Minibinder design against a HigA family antidote protein

The target is a HigA family addiction module antidote protein from a Gammaproteobacteria bacterium.

Target sequence: MSSITTEGEQMRIHSPSHPGELLGEELEERGIALAQVARDLRVSRPTISGIVNGHKPITAEMAVRIGHYIGNGPDIWLKMQASYDLARASKQMKAELRNLPTADARA

Starting binder: MEVSVEALRRVVEYQAGERPFEPDPDDEEFYRYALDNPYVVLQTLLQAARGYARGNPELRRRLRELVEEAAEAFRDDPMLYRRARRILRELR

Computed backbone of the complex, before any changes:
């Protein structure tokens, strides 16, 4: 079994980041300007800029376009967006959920 | 959220295909985000390296081993592989 103590293993970790951060880093690494991405993928520059800056979500259609473009497929982009959305929504709704019933209360 | 090194190890090994996933209820929040999302795993490993491994050589060694395993598991995605390699440089 592990020799690591529980005191040395517990770490406080931030919520998932918006996937546009990773996309922006990858485009910069490849030297691809956002204007070129917009032309290559036939999307508006505001759409791609909004995604990279974290103002717009990666939709399923955009995940397909981006996954093809980057070469890593659509699934990872959708999963990253879902993680970001879930973490954000859970934090925003924490107090309200205390006031909502669960389905077993109606059975 | 609180995450243990053991929870990280279980997810990395699952994503590498080396072990079936055996959830621990105490780590449910982390699993919700990380289980099918390699980027969350890498983000967590980076935060652990920067925030907790300083002054803790044993934790640094354990995290380095995990990041090496993650890099191999994600080798087919150049974006994820490059990020894993960057984390390894921070753990040297």
């Amino acid at each position: 079994m592990s020799s690591i103590t529980t005191e040395g293993e517990q770490m406080r970790i931030h919520s998932p980041s918006h996937p546009g951060e990773l996309l922006g880093e990858e485009l910069e690494e490849r030297g691809i300007a956002l204007a070129q991405v917009a032309r290559d993928l036939r999307v508006s520059r505001p759409t791609i800029s909004g995604i990279v800056n974290g103002h717009k979500p990666i939709t399923a259609e955009m995940a397909v376009r981006i996954g093809h473009y980057i070469g890593n497929g659509p699934d990872i982009w959708l999963k990253m967006q879902a993680s970001y959305d879930l973490a954000r929504a859970s934090k925003q709704m924490k107090a309200e959920l205390r006031n909502l019933p669960t389905a077993d209360a109606r059975a | 959220m609180e995450v243990s090194v053991e929870a990280l190890r279980r997810v990395v090994e699952y994503q590498a295909g080396e072990r079936p996933f055996e959830p621990d209820p105490d780590d449910e929040e982390f699993y919700r985000y990380a289980l099918d999302n390699p980027y969350v795993v890498l983000q967590t490993l980076l935060q652990a390296a920067r925030g907790y491994a300083r002054g803790n050589p044993e934790l640094r060694r354990r995290l380095r081993e995990l990041v090496e395993e993650a890099a191999e598991a994600f080798r087919d995605d150049p974006m994820l592989y490059r990020r894993a390699r960057r984390i390894l440089r921070e753990l040297r």

All structures and effects on binding below are computed estimates, not measurements.

1. Y33I + L59T. Binder Y33, in helix 2, rests against target P16, L86 and A87 and hydrogen-bonds through backbone to S83; L59 has no lasting contact. Swapping these in is predicted to leave a weaker binder. No reliable binding mode emerges, perhaps because isoleucine cannot cover the ring's patch.

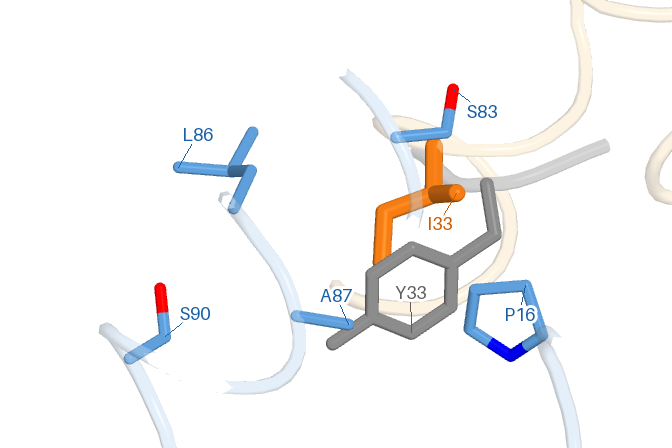
Y33I near target P16, S83, L86 and A87, with the old side chain gray, the new one orange and target residues blue. Here and below, any dashes link polar atoms that lie close in one sampled model; only those that persist from model to model count as bonds in the text.

2. Q43K + D77R. Binder Q43, in helix 3, hydrogen-bonds to the backbone of target S15 and S17; loop residue D77 grazes target N72. What the pair does, as modelled, is reduce binding. The binder's placement becomes uncertain, possibly because lysine cannot accept hydrogen bonds as glutamine can.

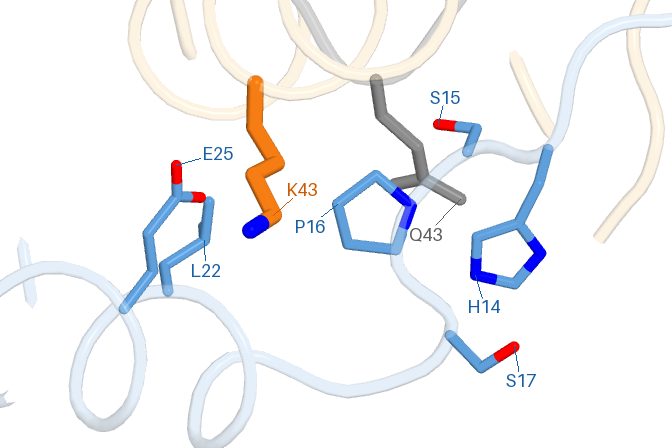
Q43K near target S15, P16 and S17.

3. S4Q + Q47R. Binder S4, in the N-terminal strand, brushes target E9 to M11; Q47, in helix 3, lies against target I13 and hydrogen-bonds to the H14 backbone. The prediction is that this mutant weakens binding. Q4 meets target R12, R47 forms a salt bridge with target E21, and the pose shifts. The strand pairing slips by two residues, which may cost more than the bridge gains.

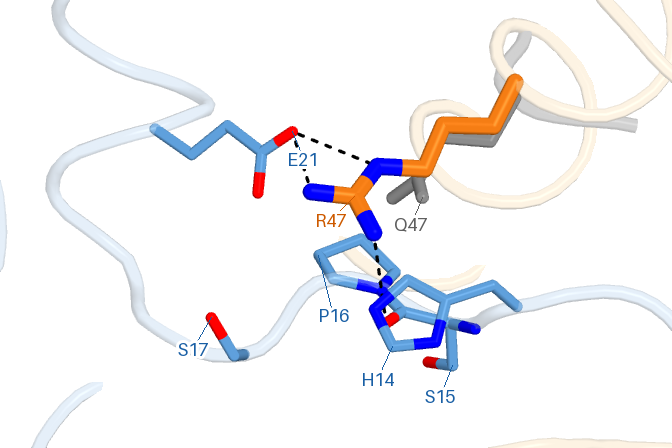
Q47R near target H14, S15, P16 and E21, with the old binder laid onto the new pose.

4. V3Y + E58D. Binder V3 pairs its backbone with target M11 and leans on I13; E58 makes no regular contact. These replacements are expected to leave a far weaker binder. No dependable pose is found, suggesting that a ring is too large beside the paired strands.

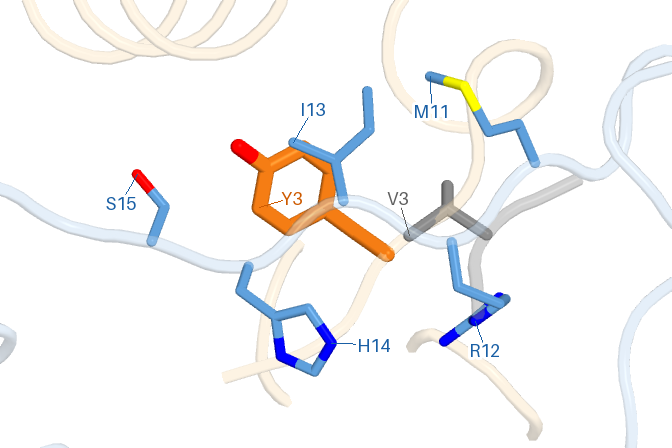
V3Y near target M11, R12 and I13.

5. Q43E + A70F. Binder Q43 bonds to the target's S15 and S17 backbone, while A70, in helix 4, has no stable contact. The modelled effect is to boost binding, and the mutant becomes the working design. E43 hydrogen-bonds to both backbone and side chain of target S17, despite the like charge of target E21 nearby, and binder R83 gains a bridge to target E26. F70 stays off the interface, so the carboxylate is the likelier cause, though it is not tested alone.

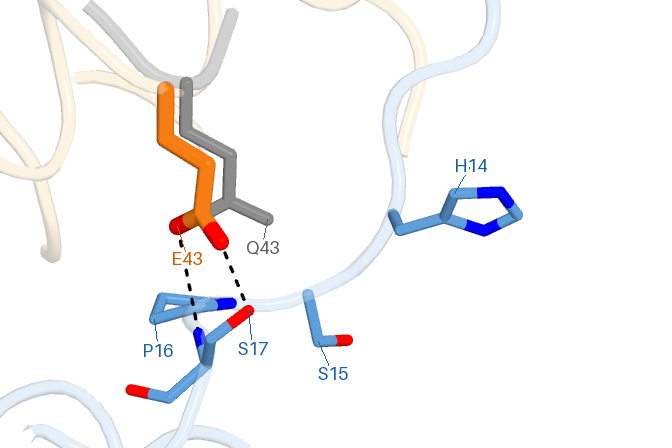
Q43E near target S15, P16 and S17.

6. Y33I + Y39H. Binder Y33 covers target P16, L86 and A87; Y39, in helix 3, covers target L22, I76 and M80. The computed guess is that the pair weakens binding. I33 only skims target S83 and L86, and H39 retains just M80. Both smaller residues probably leave hydrophobic surface uncovered.

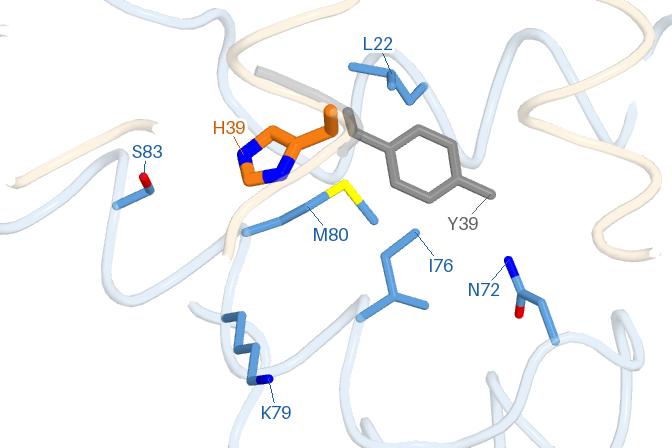
Y39H near target L22, I76 and M80.

7. R32D + R83F. Binder R32 lies along target L86; R83, in helix 5, touches target L22 and bridges to E25 and E26. Swapping these in should, by prediction, give a weaker binder. D32 hardly reaches L86, and F83 keeps only L22. Binder R86 moves from target E29 to E25, so the acidic patch seems short of positive partners.

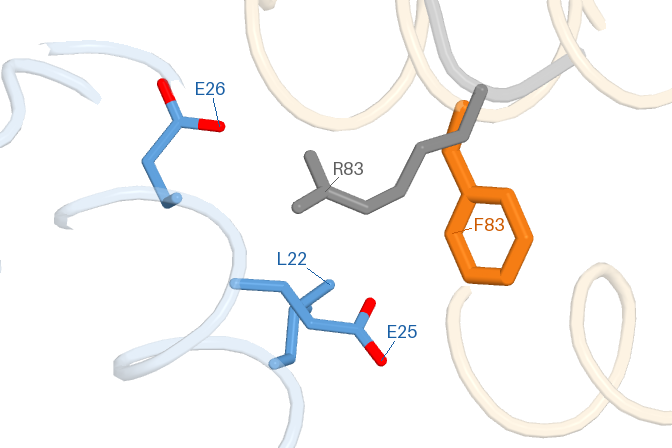
R83F near target L22, E25 and E26.

8. Y39F. Binder Y39 sits against target L22, I76 and M80. Removing its hydroxyl leaves predicted binding about as it was, and tyrosine stays. F39 touches the same residues, suggesting that the hydrophobic ring does the work.

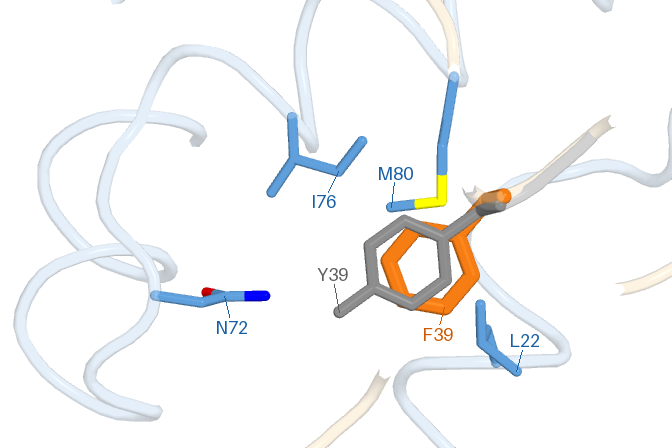
Y39F near target L22, I76 and M80.

9. P38E + E43D. Binder P38, early in helix 3, touches target I76, and E43 holds target S17. The expectation is that these replacements weaken binding. E38 loses I76, and D43 still bonds to the serine's side chain but not its backbone, presumably for lack of reach. Either loss could be responsible.

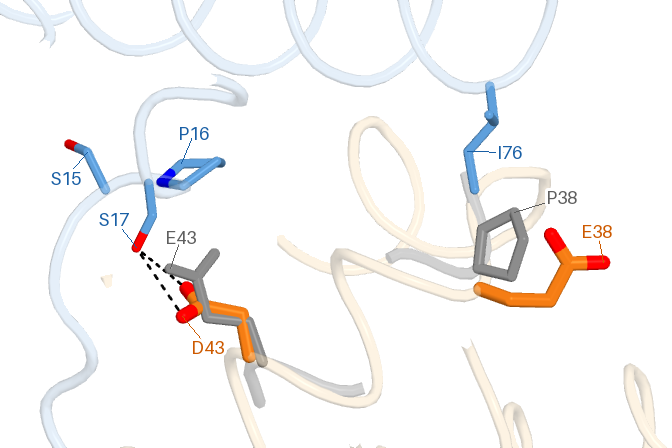
P38E + E43D near target S15, P16, S17 and I76.

10. E2L + T44V. Binder E2 by now only brushes target Q10 to R12; T44, in helix 3, meets target I13. Swapping these in leaves a stronger predicted binder, and both are carried forward. L2 lies against target Q10 and R12, and V44 keeps I13, though binder N37 loses its hydrogen bonds to target K79 and S83. Added nonpolar contact along the target strand may explain the gain, with the credit undivided.

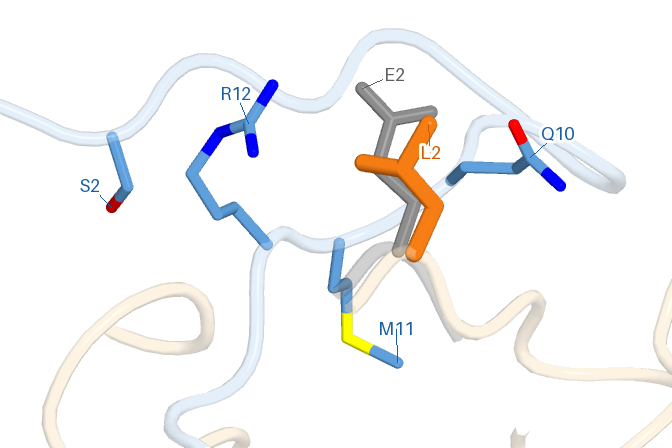
E2L near target Q10, M11 and R12.

11. V40Y. Binder V40, in helix 3, now just grazes target S83. What tyrosine does here, in the model, is boost binding, and it joins the working design. Y40 rests on target S15 and P16 and hydrogen-bonds to the H14 backbone. The ring apparently fills space that valine leaves open.

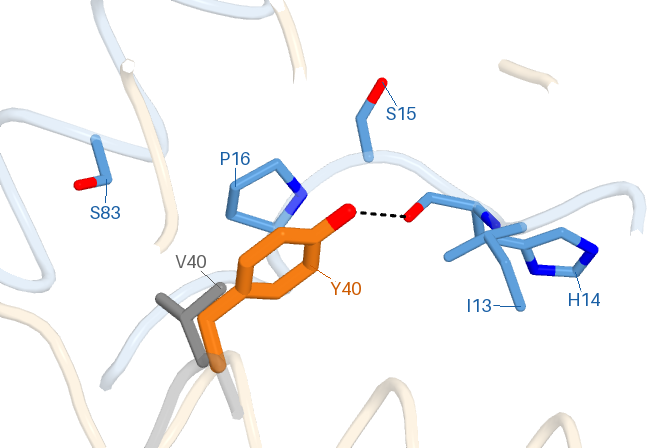
V40Y near target H14, S15, P16 and S83.

12. Y40F + R62E. Binder Y40 contacts target H14 to P16; R62, in helix 4, bridges to target E9. The prediction is that binding is roughly unchanged, so neither is kept. F40 retains P16, and E62 hydrogen-bonds to target T6. The hydroxyl and the bridge both look dispensable, unless the new bond compensates.

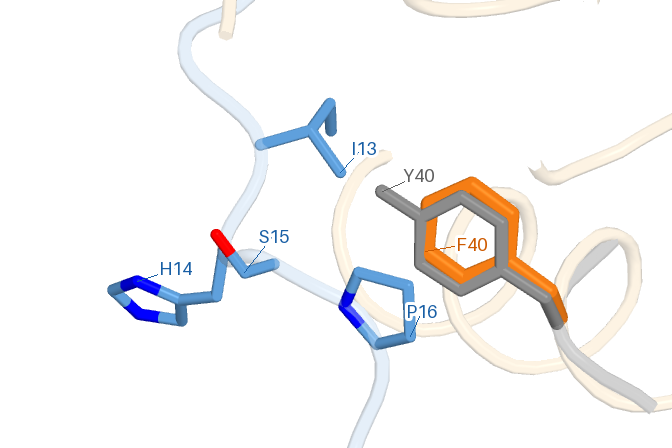
Y40F near target H14, S15 and P16.

13. R32M + R62K. Binder R32 touches target L86, and R62 pairs with target E9. These swaps leave an about equally good binder as modelled, and are not adopted. M32 and K62 preserve those contacts, so position 32 probably contributes through its long nonpolar stretch more than its charge.

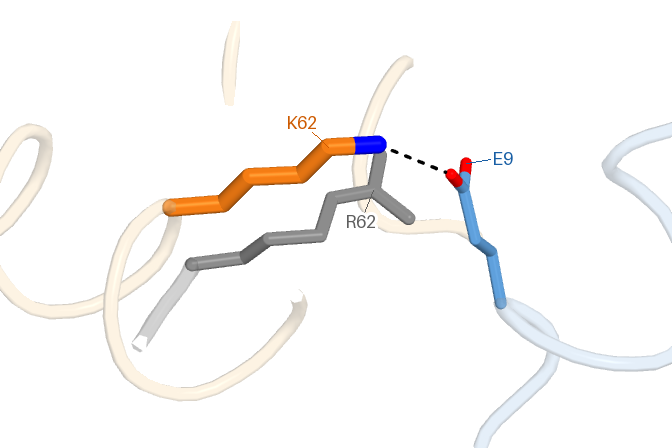
R62K near target E9.

14. M1F + R83M. Binder M1 pairs its backbone with target I13; R83 bridges to target E25 and E26. The computed effect is to reduce binding. F1 keeps the pairing, but M83 touches only target L22, and binder R82 and R86 lose their bridges to target E29. As in mutant 7, an uncharged residue at 83 is the likely cost.

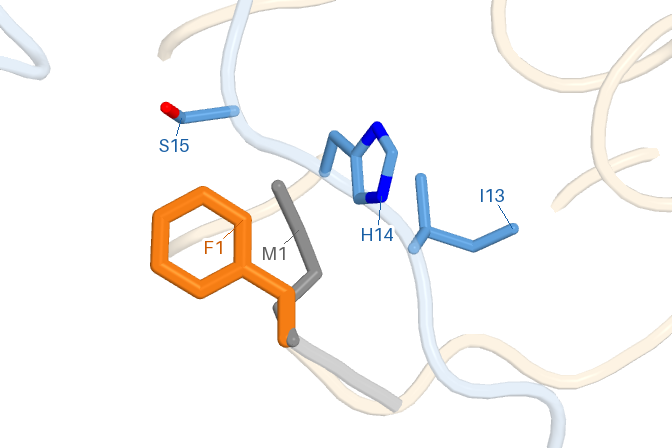
M1F near target I13, H14 and S15.

15. L2N + N37L. Binder L2 rests on target R12; loop residue N37 skims target I76, K79, M80 and S83. The modelled guess is that binding stays about the same, and the working design stands. N2 meets target Q10 and L37 settles against target K79 and M80, while binder D36 loses K79. Gains and losses may cancel.

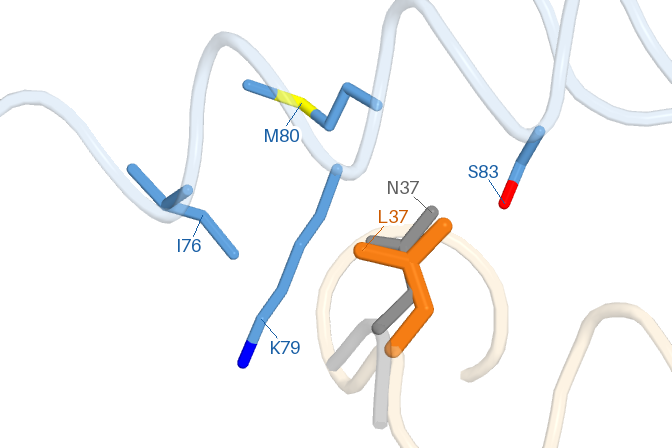
N37L near target I76, K79, M80 and S83.

16. Y52R + M79E. Binder Y52, in helix 3, touches target M11 and hydrogen-bonds to the R12 backbone; M79, in helix 5, nestles among target L22, E26, I70 and N72. Swapping these in is predicted to leave a much weaker binder. R52 bridges to target E9 and E79 to target R30, but the backbone bond and M79's packing are lost, and E79 sits near E26. New salt bridges seem poor payment for those losses and the repulsion.

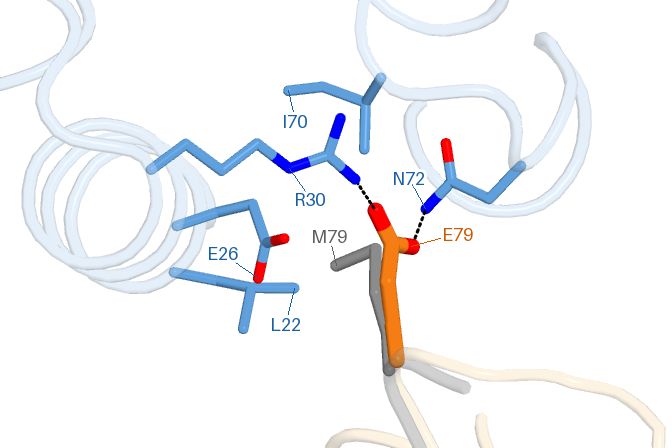
M79E near target L22, E26, R30, I70 and N72.

17. A48N + L59R. Binder A48, in helix 3, touches target M11; L59, in helix 4, grazes target G8. What the pair does is reduce predicted binding. N48 still meets M11 and R59 bridges to target E9, but binder Y52 loses its bond to target R12. A larger polar residue may sit badly against the methionine.

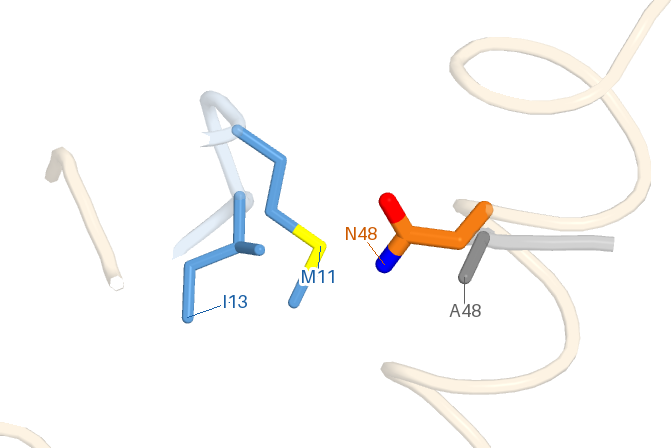
A48N near target M11 and I13.

18. M1L + V3F. Binder M1 and V3 pair with target I13 and M11. The expectation is that these replacements weaken binding sharply. The pairing survives, and F3 touches both target side chains, but binder A48 loses M11 and Y39 loses target I76. The contacts hardly explain so large a drop, though crowding by a ring would also fit mutant 4.

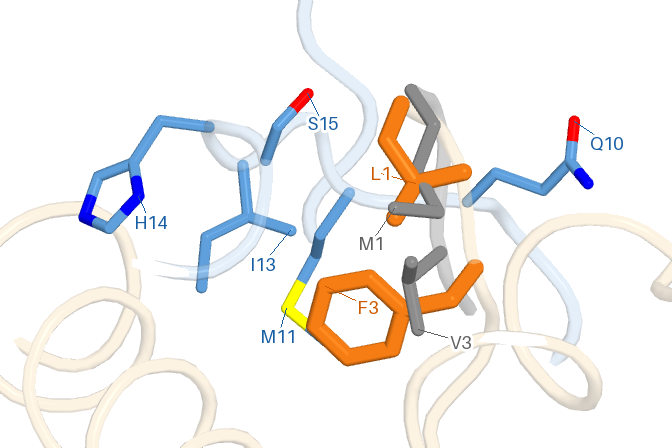
M1L + V3F near target M11 and I13.

19. V3A + R62Y. Binder V3 pairs with target M11 and touches I13; R62 bridges to target E9. These swaps leave a binder of about the same predicted strength, and neither is kept. A3 preserves valine's contacts, while Y62 lies against target T6 and hydrogen-bonds to E7. Position 3 appears to tolerate shrinking much better than growing.

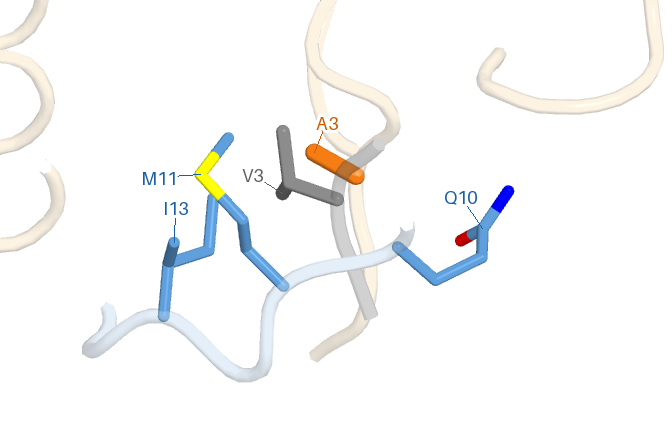
V3A near target Q10, M11 and I13.

The best design is mutant 11, which carries E2L + V40Y + Q43E + T44V + A70F. It is predicted to bind far better than the start, with a confidently modelled interface.

Final binder: MLVSVEALRRVVEYQAGERPFEPDPDDEEFYRYALDNPYYVLEVLLQAARGYARGNPELRRRLRELVEEFAEAFRDDPMLYRRARRILRELR

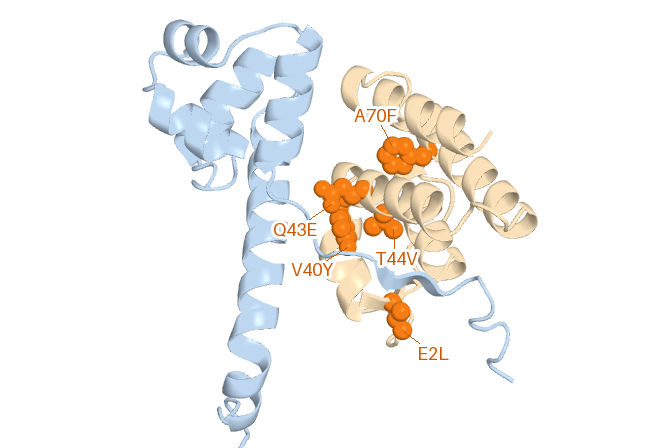
The final complex, with the target pale blue, the binder pale orange and side chains that differ from the start as orange spheres.

The predictions favor a binder whose N-terminal residues pair in register with target E9 to I13, with a small side chain at binder position 3 and no ring there. Binder V44, A48 and Y52 give nonpolar cover to target M11 and I13. Around the target's H14 to S17 loop, the favored binder residues are an aromatic at 40, glutamate at 43 and glutamine at 47; mutants with lysine or aspartate at 43, or arginine at 47, fare worse.

On the target's helices, the predictions favor tyrosine at binder 33 over P16, L86 and A87, tyrosine or phenylalanine at 39 over L22, I76 and M80, and methionine at 79 beside L22 and I70. Target E25, E26 and E29 are best met by the binder's arginines at 82, 83 and 86, so removing the charge at 83 or adding an acid at 79 is best avoided. Binder position 62 is permissive. Most replacements come in pairs, so these preferences are largely inferences, but trading existing packing or backbone hydrogen bonds for a new salt bridge never improves predicted binding here.